The target was the Ssb-like OB fold domain-containing single-stranded DNA binding protein from Nitrososphaerota.

Target sequence: MFNRIKLSEAEIPISQVQNQRNKINTRGTLKSKGEVRNVNMRAGGTIDVCDAVLSDDSGEIKLTLWGEDIAKVKEGDTIVIKNGYTNSFKGEVSLTKGKFGEMTVNP

Starting antibody Fv, numbered sequentially along each chain: VH: EVQLQQSGPELVKPGASVKMSCKASGYLFGGYSIHWNKQSHGKSLEWIGYIFPALEITGYNHKFKGKATLTVDKSSSTAYMDVRTLTSEDSAVYYCGRSNSYALDYWGQGTTLTVSS VL: DVLMTQTPLSLPVSLGDQASISCRSSQTLVDSKGNNELEWYLQKPGQSPKLLIYKASNRASGVPDRFSGSGSGTDFTLKISRVEAEDLGVYYCFQVLKRPGTFGGGTKLEIK

Computed backbone of the complex, before any changes:
Amino acid sequence: MFNRIKLSEAEIPISQVQNQRNKINTRGTLKSKGEVRNVNMRAGGTIDVCDAVLSDDSGEIKLTLWGEDIAKVKEGDTIVIKNGYTNSFKGEVSLTKGKFGEMTVNP
Amino acid sequence: EVQLQQSGPELVKPGASVKMSCKASGYLFGGYSIHWNKQSHGKSLEWIGYIFPALEITGYNHKFKGKATLTVDKSSSTAYMDVRTLTSEDSAVYYCGRSNSYALDYWGQGTTLTVSS
Amino acid sequence: DVLMTQTPLSLPVSLGDQASISCRSSQTLVDSKGNNELEWYLQKPGQSPKLLIYKASNRASGVPDRFSGSGSGTDFTLKISRVEAEDLGVYYCFQVLKRPGTFGGGTKLEIK
């Protein structure tokens, strides 16, 4: 029996997230949640940001949480990201939900 | 080193559209807004608008609403500005600039747009 | 829109002179925390603008101490204590505290 998975909805293990830049579907456990920082967008006002660690059996990745999403999660939660994206800087990769992505907590 | 590398000069006819780019490197692209400014030959700068890439939040100078559209491709750390329905009054140098918490601390080299019939 | 008026439009100097450039805004640039949200930029010939001063009086990284900014509310001044050749170009004041962001008309610092 054959299960079809659309490319945009296929989940990948966290170890593979660093190899993909957009349309990232993954899930994991929120292992840690860092300190909240305030970012001044100037003409756009301010917003809070928090770096967290998302993990599964394959590895870990930094998850960057913005605004209202920060309060939606706690350590130990199962987090599902659909249509996320990554950035890298000096070898460190960070996953972000993005404006058009979805985050589901403890589905 | 923070760098903003803008796309090359454009020579276009009236009525057309142009999409210019601003590729960022040397920092976490999503965390800093990108502002766009226009400078007509021999004149001061005009602020067009901004985009905050992590959230794709935009704001526009009312003078440029419907004229300019700001977007980003976060996977390539590139900001874009599309200028539509071009006239000779759109001929200018266009700058992108990164905003930290207090100022535009890095600017691209500018993209020259010439609209000629 | 906040109107930013710079004077003079052209400022001829000899190298080593002091220079003073004025920027006046049509509305106060004091934010809710009491900061004066006024920036100064220098555009050298053939170059993009570069940040000199932020929040009216703070020098950006790498800006020589011969540059100083002052003023509050609606009246702001940029001073250069000893003009050098590398200081020549057009100086712009800028605000984005009150959208849309607006620039002054510029002050061209040039050799007599």

However plausible they look, the structures and binding effects described here were predicted, not measured.

The first design, VL E39R, was expected to reduce affinity sharply. In the starting antibody, which served as the baseline, this CDR-L1 glutamate formed a salt bridge with target Arg42. Reversing its charge would have set two positive side chains against each other, a likely reason why the variant could not be placed reliably on the target.

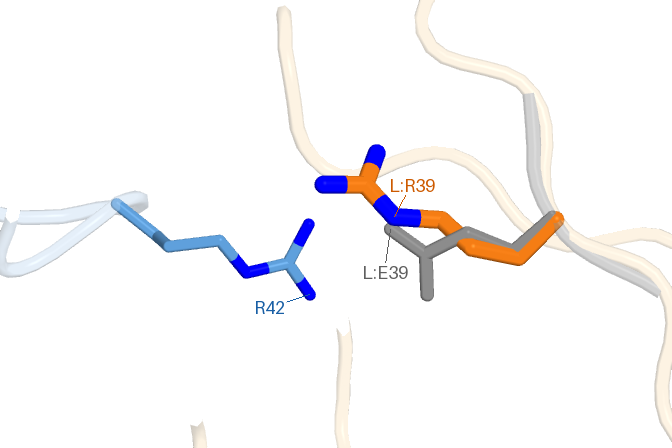
VL E39R overlaid on the baseline pose beside target Arg42, with the old side chain in gray, the new one in orange and the target in blue. Here and below, any dashes link polar atoms that lie close in one sampled model; a bond that most other predictions lack is treated as absent in the text.

VH I57K, in CDR-H2, left predicted affinity about where it was. The isoleucine had rested against target Met41, whereas the lysine hydrogen-bonded to the backbone of target Gly44. Trading a nonpolar contact for a polar one apparently came out even, and the swap was not kept.

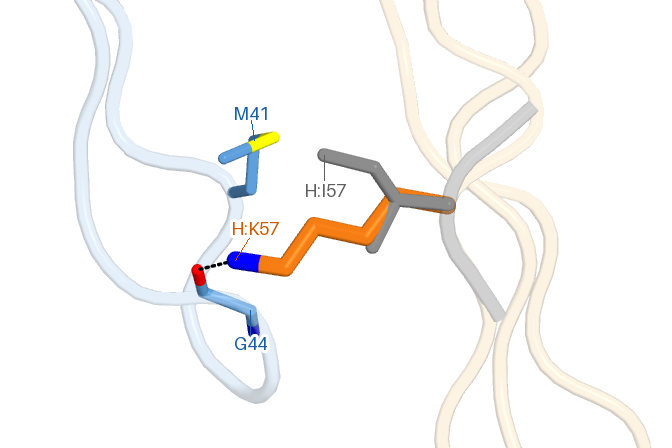
VH I57K with target Met41 and Gly44.

With VH Y102E, in CDR-H3, affinity was expected to fall steeply. The tyrosine had made a backbone hydrogen bond with target Arg42, and the variant had no dependable binding pose. Since glutamate has the same backbone, that bond alone did not explain the loss; perhaps the ring helped hold the loop in shape.

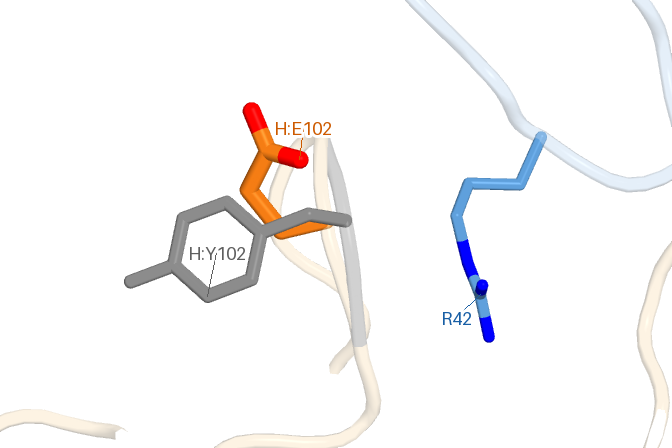
VH Y102E superimposed on the baseline pose near target Arg42.

The CDR-H2 swap VH F52V was expected to reduce affinity greatly. The phenylalanine had touched target Val39, Met41 and Trp66 at once, spanning a hydrophobic patch on the strands. Valine is also nonpolar but was probably too short to bridge them, and no convincing complex emerged.

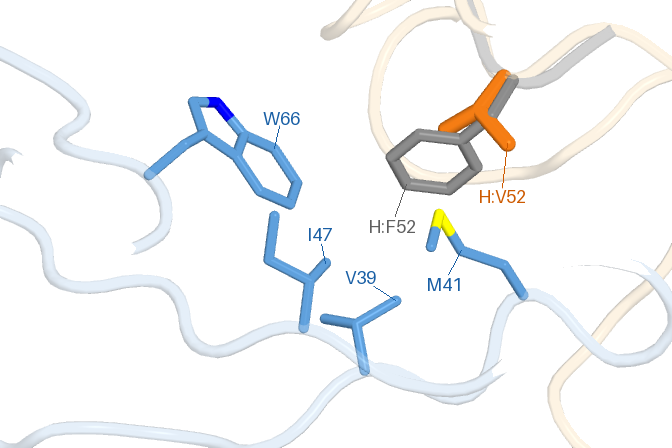
VH F52V laid onto the baseline pose among target Val39, Met41, Ile47 and Trp66.

Pairing VH Y102Q with VL E37L brought a large drop in expected affinity. VH Tyr102 had supplied the backbone bond to target Arg42, while VL Glu37, in CDR-L1, had no lasting contact with the target. The variant's placement was uncertain. Removing the tyrosine had already been costly on its own, which made it the likelier cause without clearing the leucine.

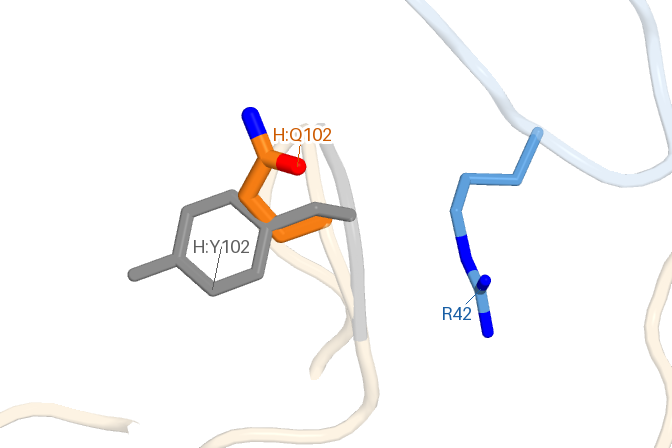
VH Y102Q overlaid on the baseline pose next to target Arg42.

VH L55F and VH N100D together were expected to reduce affinity severely. In CDR-H2, Leu55 had nestled against target Ile47 and Trp66; in CDR-H3, Asn100 had only grazed target Asn40 and Arg42. A rigid ring might have crowded the hydrophobic patch, or a new charge might have unsettled CDR-H3, but without a trustworthy pose or either single swap, the cause stayed open.

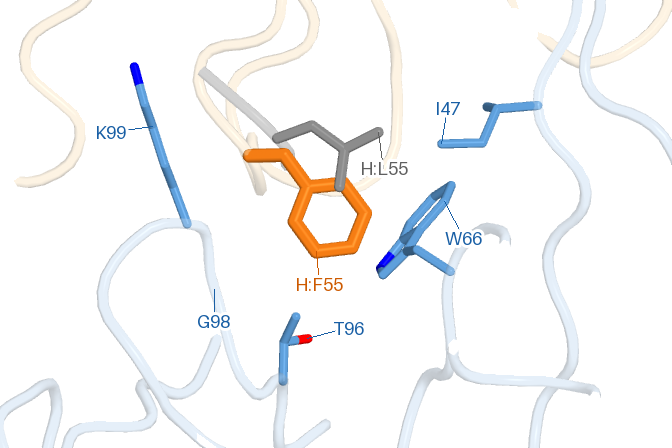
VH L55F with target Ile47, Trp66, Thr96, Gly98 and Lys99.

VH G30P made no appreciable difference to expected affinity. This CDR-H1 glycine had only brushed target Asn87, and proline settled against it. Elsewhere, VH Phe52 reached target Ile47 and VH Lys74 gained a backbone hydrogen bond with target Asn87. The added contacts brought no evident benefit, so the starting antibody remained the baseline.

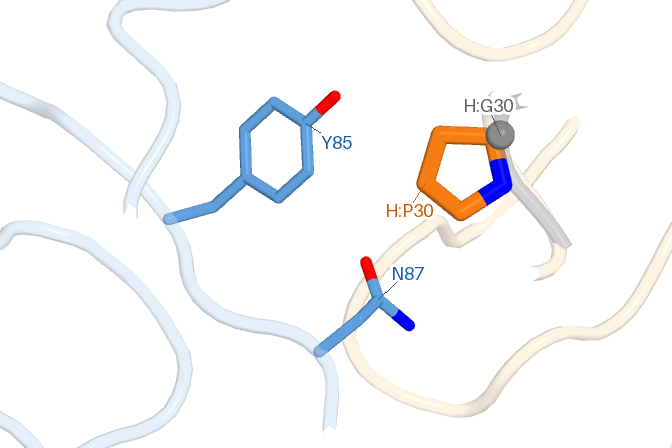
VH G30P beside target Tyr85 and Asn87.

One residue along, VH G31F was expected to enhance affinity. Glycine, having no side chain, had scarcely reached target Val39, whereas the new ring lay against target Arg37, Val49 and Trp66. It probably covered more of the nonpolar surface around the tryptophan, extending the patch that CDR-H2 already held. This design became the baseline.

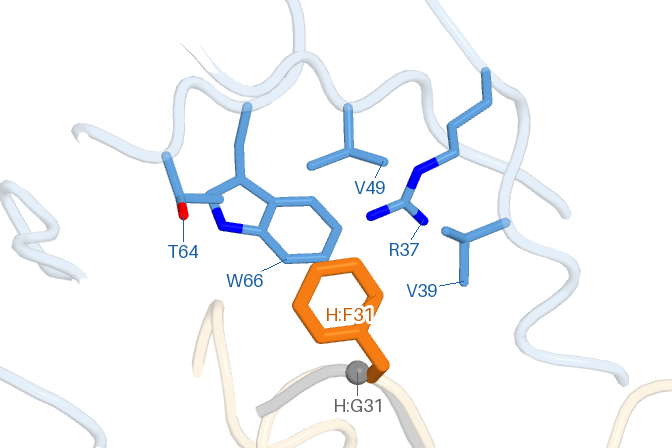
VH G31F among target Arg37, Val39, Val49, Thr64 and Trp66.

Predicted affinity was essentially unchanged by VH S33T. In the new baseline, this CDR-H1 serine hydrogen-bonded to the backbone of target Met41; threonine, with its extra methyl group, leaned on that methionine instead. The two interactions seemed to be of similar worth, and the serine stayed.

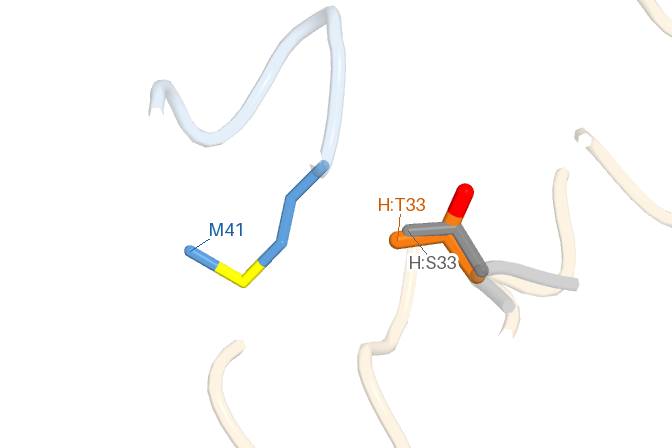
VH S33T next to target Met41.

The design combining VH F31Y and VH S101I was expected to reduce affinity. VH Phe31 had contacted target Arg37, Val49 and Trp66, but tyrosine retained only Trp66, perhaps because its hydroxyl forced the ring to shift. In CDR-H3, isoleucine pressed against target Asn40, where serine had only skimmed Asn40 and Arg42. The lost ring contacts offered a plausible explanation, though neither swap was tested alone.

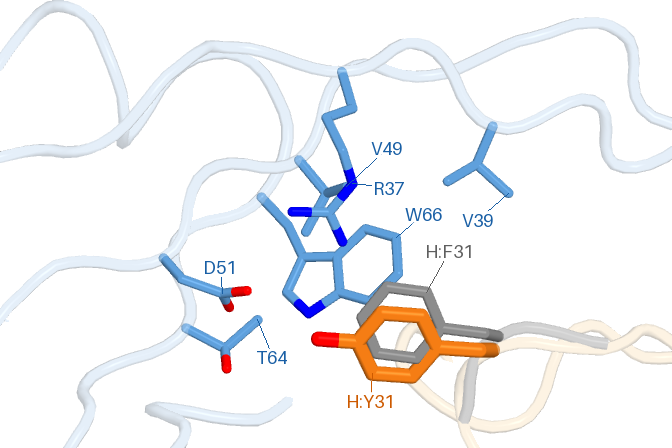
VH F31Y with target Arg37, Val39, Val49, Asp51, Thor64 and Trp66.

Next came VH H35E with VH I57K, a pair expected to enhance affinity. His35 in CDR-H1 had hardly touched target Ala43, whereas glutamate formed a salt bridge with target Arg42, giving it a second acidic partner alongside VL Glu39. The lysine again exchanged contact with target Met41 for a hydrogen bond to the backbone of target Gly44. Because I57K alone had been neutral on an earlier baseline, the salt bridge was the likelier source of the gain, although the two might have cooperated. Both swaps were carried forward.

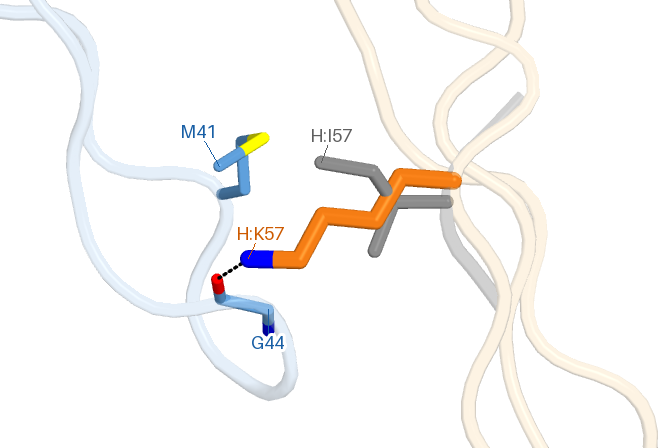
VH I57K alongside target Met41 and Gly44.

Expected affinity fell when the reversal VH K57I was combined with VH S101D. The isoleucine returned to target Met41 and gave up the bond to target Gly44. The aspartate stayed against target Asn40, where serine now sat in the baseline, and added a backbone hydrogen bond to it. These contacts did not settle whether the lysine had become useful or the extra negative charge was unwelcome.

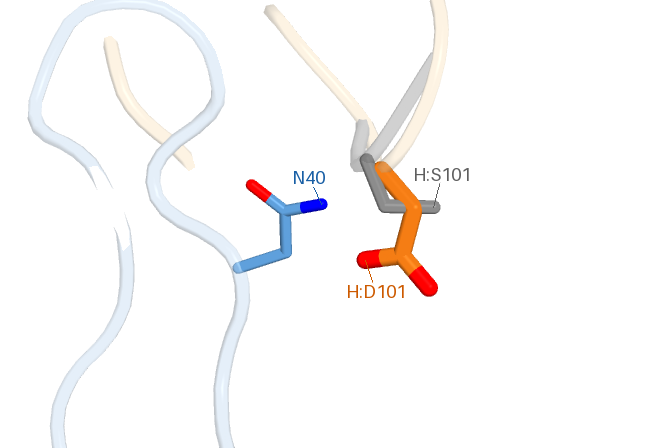
VH S101D beside target Asn40.

VL F94Y, in CDR-L3, was expected to reduce affinity. Both rings made only glancing contact with target Arg42. Elsewhere, VL Arg99 stopped packing against target Ala43, while VH Ser101 gained a backbone hydrogen bond with target Asn40. The added hydroxyl may have nudged the surrounding loops, since nothing at the swapped position itself accounted for the result.

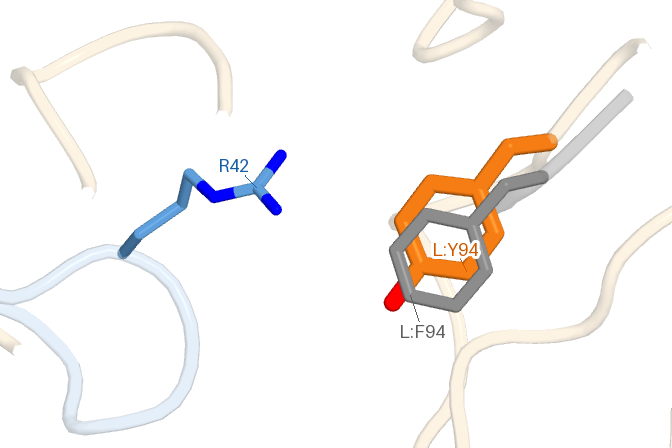
VL F94Y near target Arg42.

The CDR-H2 swap VH G59S lowered expected affinity. Neither glycine nor serine made a consistent contact with the target, yet VL Arg99 again lost its packing against target Ala43. Even a small side chain here might have disturbed the meeting of VH and VL around that alanine, though the evidence was indirect.

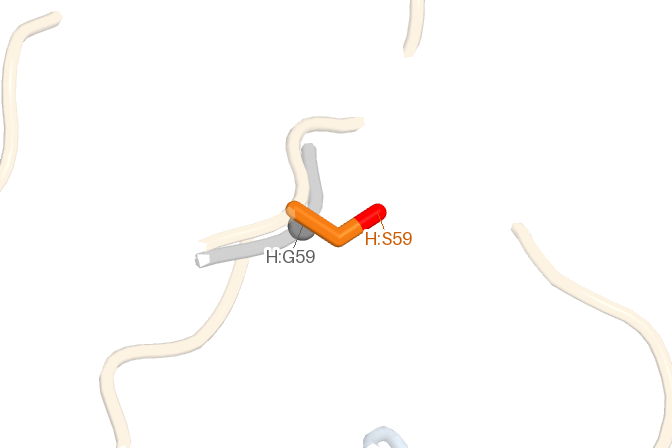
VH G59S, with no target residue near enough to be drawn.

Making VH F31I and VH S101T together was expected to reduce affinity. In this baseline VH Phe31 lay against target Val49 and Trp66, and isoleucine reached only the tryptophan. Threonine preserved the serine's contact with target Asn40 and added a backbone hydrogen bond, while framework VH Ser75 lost one with target Arg21. As with tyrosine, replacing Phe31 went with losing target Val49, but both designs also changed VH Ser101, so the effects could not be separated.

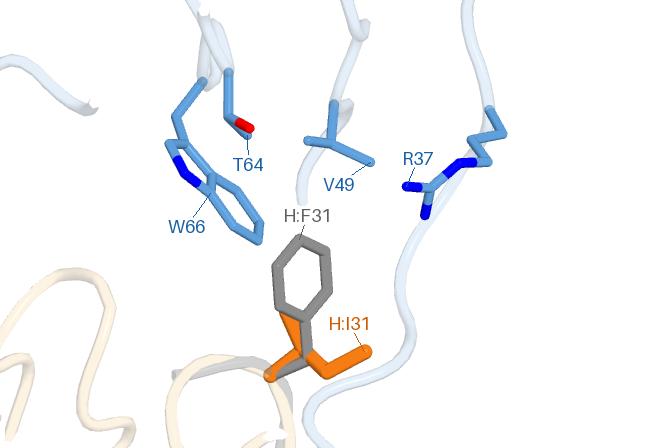
VH F31I among target Arg37, Val49, Thr64 and Trp66.

VH L28E together with VL V96I was expected to enhance affinity. In CDR-H1, glutamate rested on target Phe89 as leucine had, so that contact did not require a wholly nonpolar residue. In CDR-L3, valine had touched target Arg42, and isoleucine, one carbon larger, reached target Ala43 as well. A snugger fit there was a reasonable explanation, but the gain belonged to the pair, and both swaps entered the baseline.

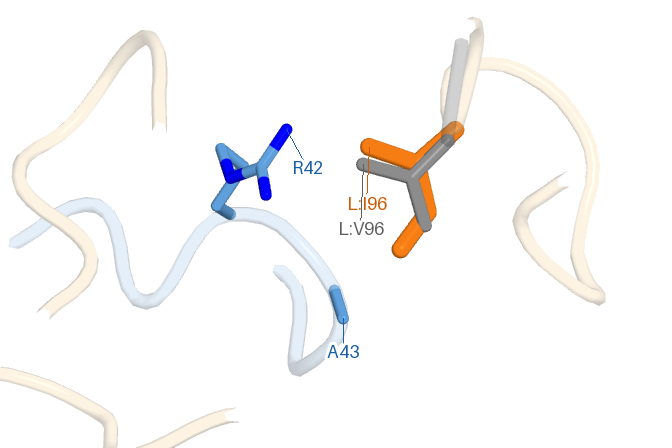
VL V96I with target Arg42 and Ala43.

A large reduction in affinity was expected from VH F52I with VL I96W. Where VH Phe52 had spanned target Val39, Met41 and Trp66, isoleucine met Met41, Gly44 and Ile47. The bulky VL tryptophan kept target Arg42 but lost Ala43. VH Ser33 also lost its hydrogen bond to target Met41, VH Trp47 came away from target Ala43, and VH Leu55 from target Trp66. This suggested a broad shift of the interface, to which either swap could have contributed.

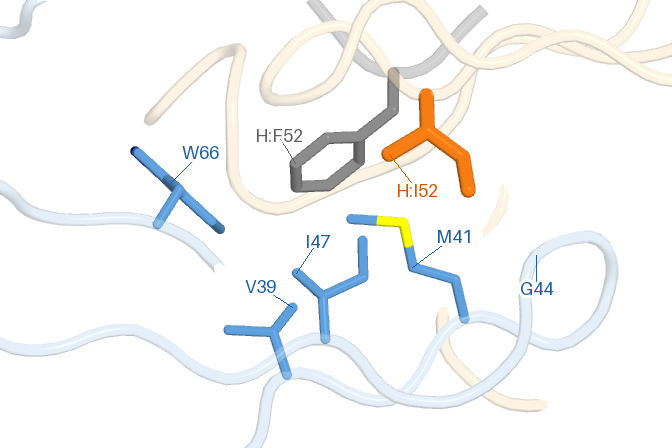
VH F52I with target Val39, Met41, Gly44, Ile47 and Trp66.

The CDR-H1 swaps VH F31T and VH S33I were jointly expected to reduce affinity substantially. Threonine held none of the ring's contacts with target Val49 and Trp66, and isoleucine replaced the serine's hydrogen bond to the target Met41 backbone with packing. VH Glu35 and Glu56 picked up target Ala43 and Phe100, respectively, but VH Trp47, Phe52 and Leu55 lost target Ala43, Val39 and Ile47. Removing bulk at one position while adding it nearby probably changed how VH sat, and the baseline was retained.

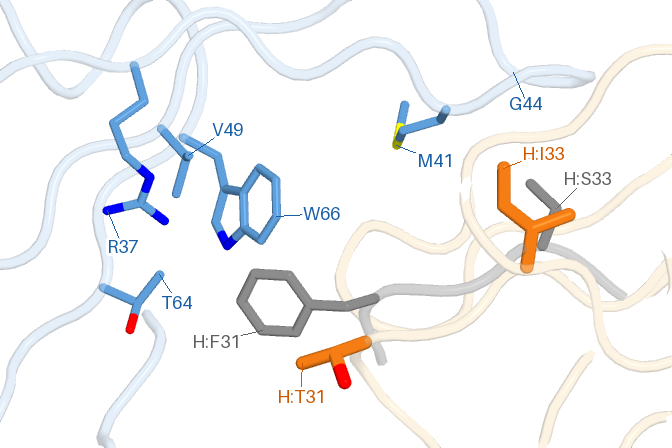
VH F31T and VH S33I with target Arg37, Met41, Gly44, Val49, Thr64 and Trp66.

The best design overall therefore carried VH L28E, G31F, H35E and I57K with VL V96I. Together, these swaps were expected to enhance affinity greatly over the starting antibody, although the interface was modelled with only moderate confidence.

Final design: VH: EVQLQQSGPELVKPGASVKMSCKASGYEFGFYSIEWNKQSHGKSLEWIGYIFPALEKTGYNHKFKGKATLTVDKSSSTAYMDVRTLTSEDSAVYYCGRSNSYALDYWGQGTTLTVSS VL: DVLMTQTPLSLPVSLGDQASISCRSSQTLVDSKGNNELEWYLQKPGQSPKLLIYKASNRASGVPDRFSGSGSGTDFTLKISRVEAEDLGVYYCFQILKRPGTFGGGTKLEIK

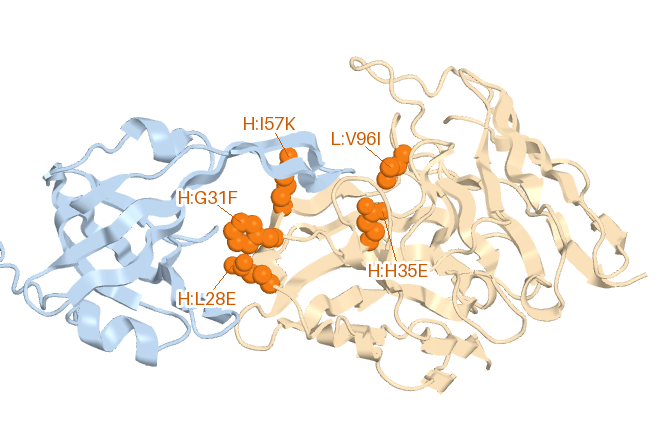
The whole final complex, with the target in pale blue, the binder in pale orange and the side chains that differ from the start as orange spheres.

The predictions favored a binder that held two features of this target. One was the hydrophobic surface of target Val39, Met41, Ile47, Val49 and Trp66, best covered by phenylalanines at VH 31 and 52 and leucine at VH 55. The other was target Arg42 with its neighbors Ala43 and Gly44. There the preferred design offered the arginine glutamates at VH 35 and VL 39 and a hydrogen bond from VH Ser99, while VL Ile96, VH Trp47 and VH Tyr50 supplied nonpolar packing. VH Ser33, VH Lys57 and VL Arg99 hydrogen-bonded to the target backbone along the same stretch.

The predictions tolerated proline at VH 30 and threonine at VH 33, but went strongly against a positive charge at VL 39, a smaller branched residue at VH 52, and designs that replaced VH Tyr102. They also disfavored small additions at VH Gly59 and VL Phe94, despite little or no direct contact. Phenylalanine at VH 55, isoleucine at VH 33, tryptophan at VL 96 and replacements for VH Ser101 looked best avoided too, although each was seen only alongside another swap.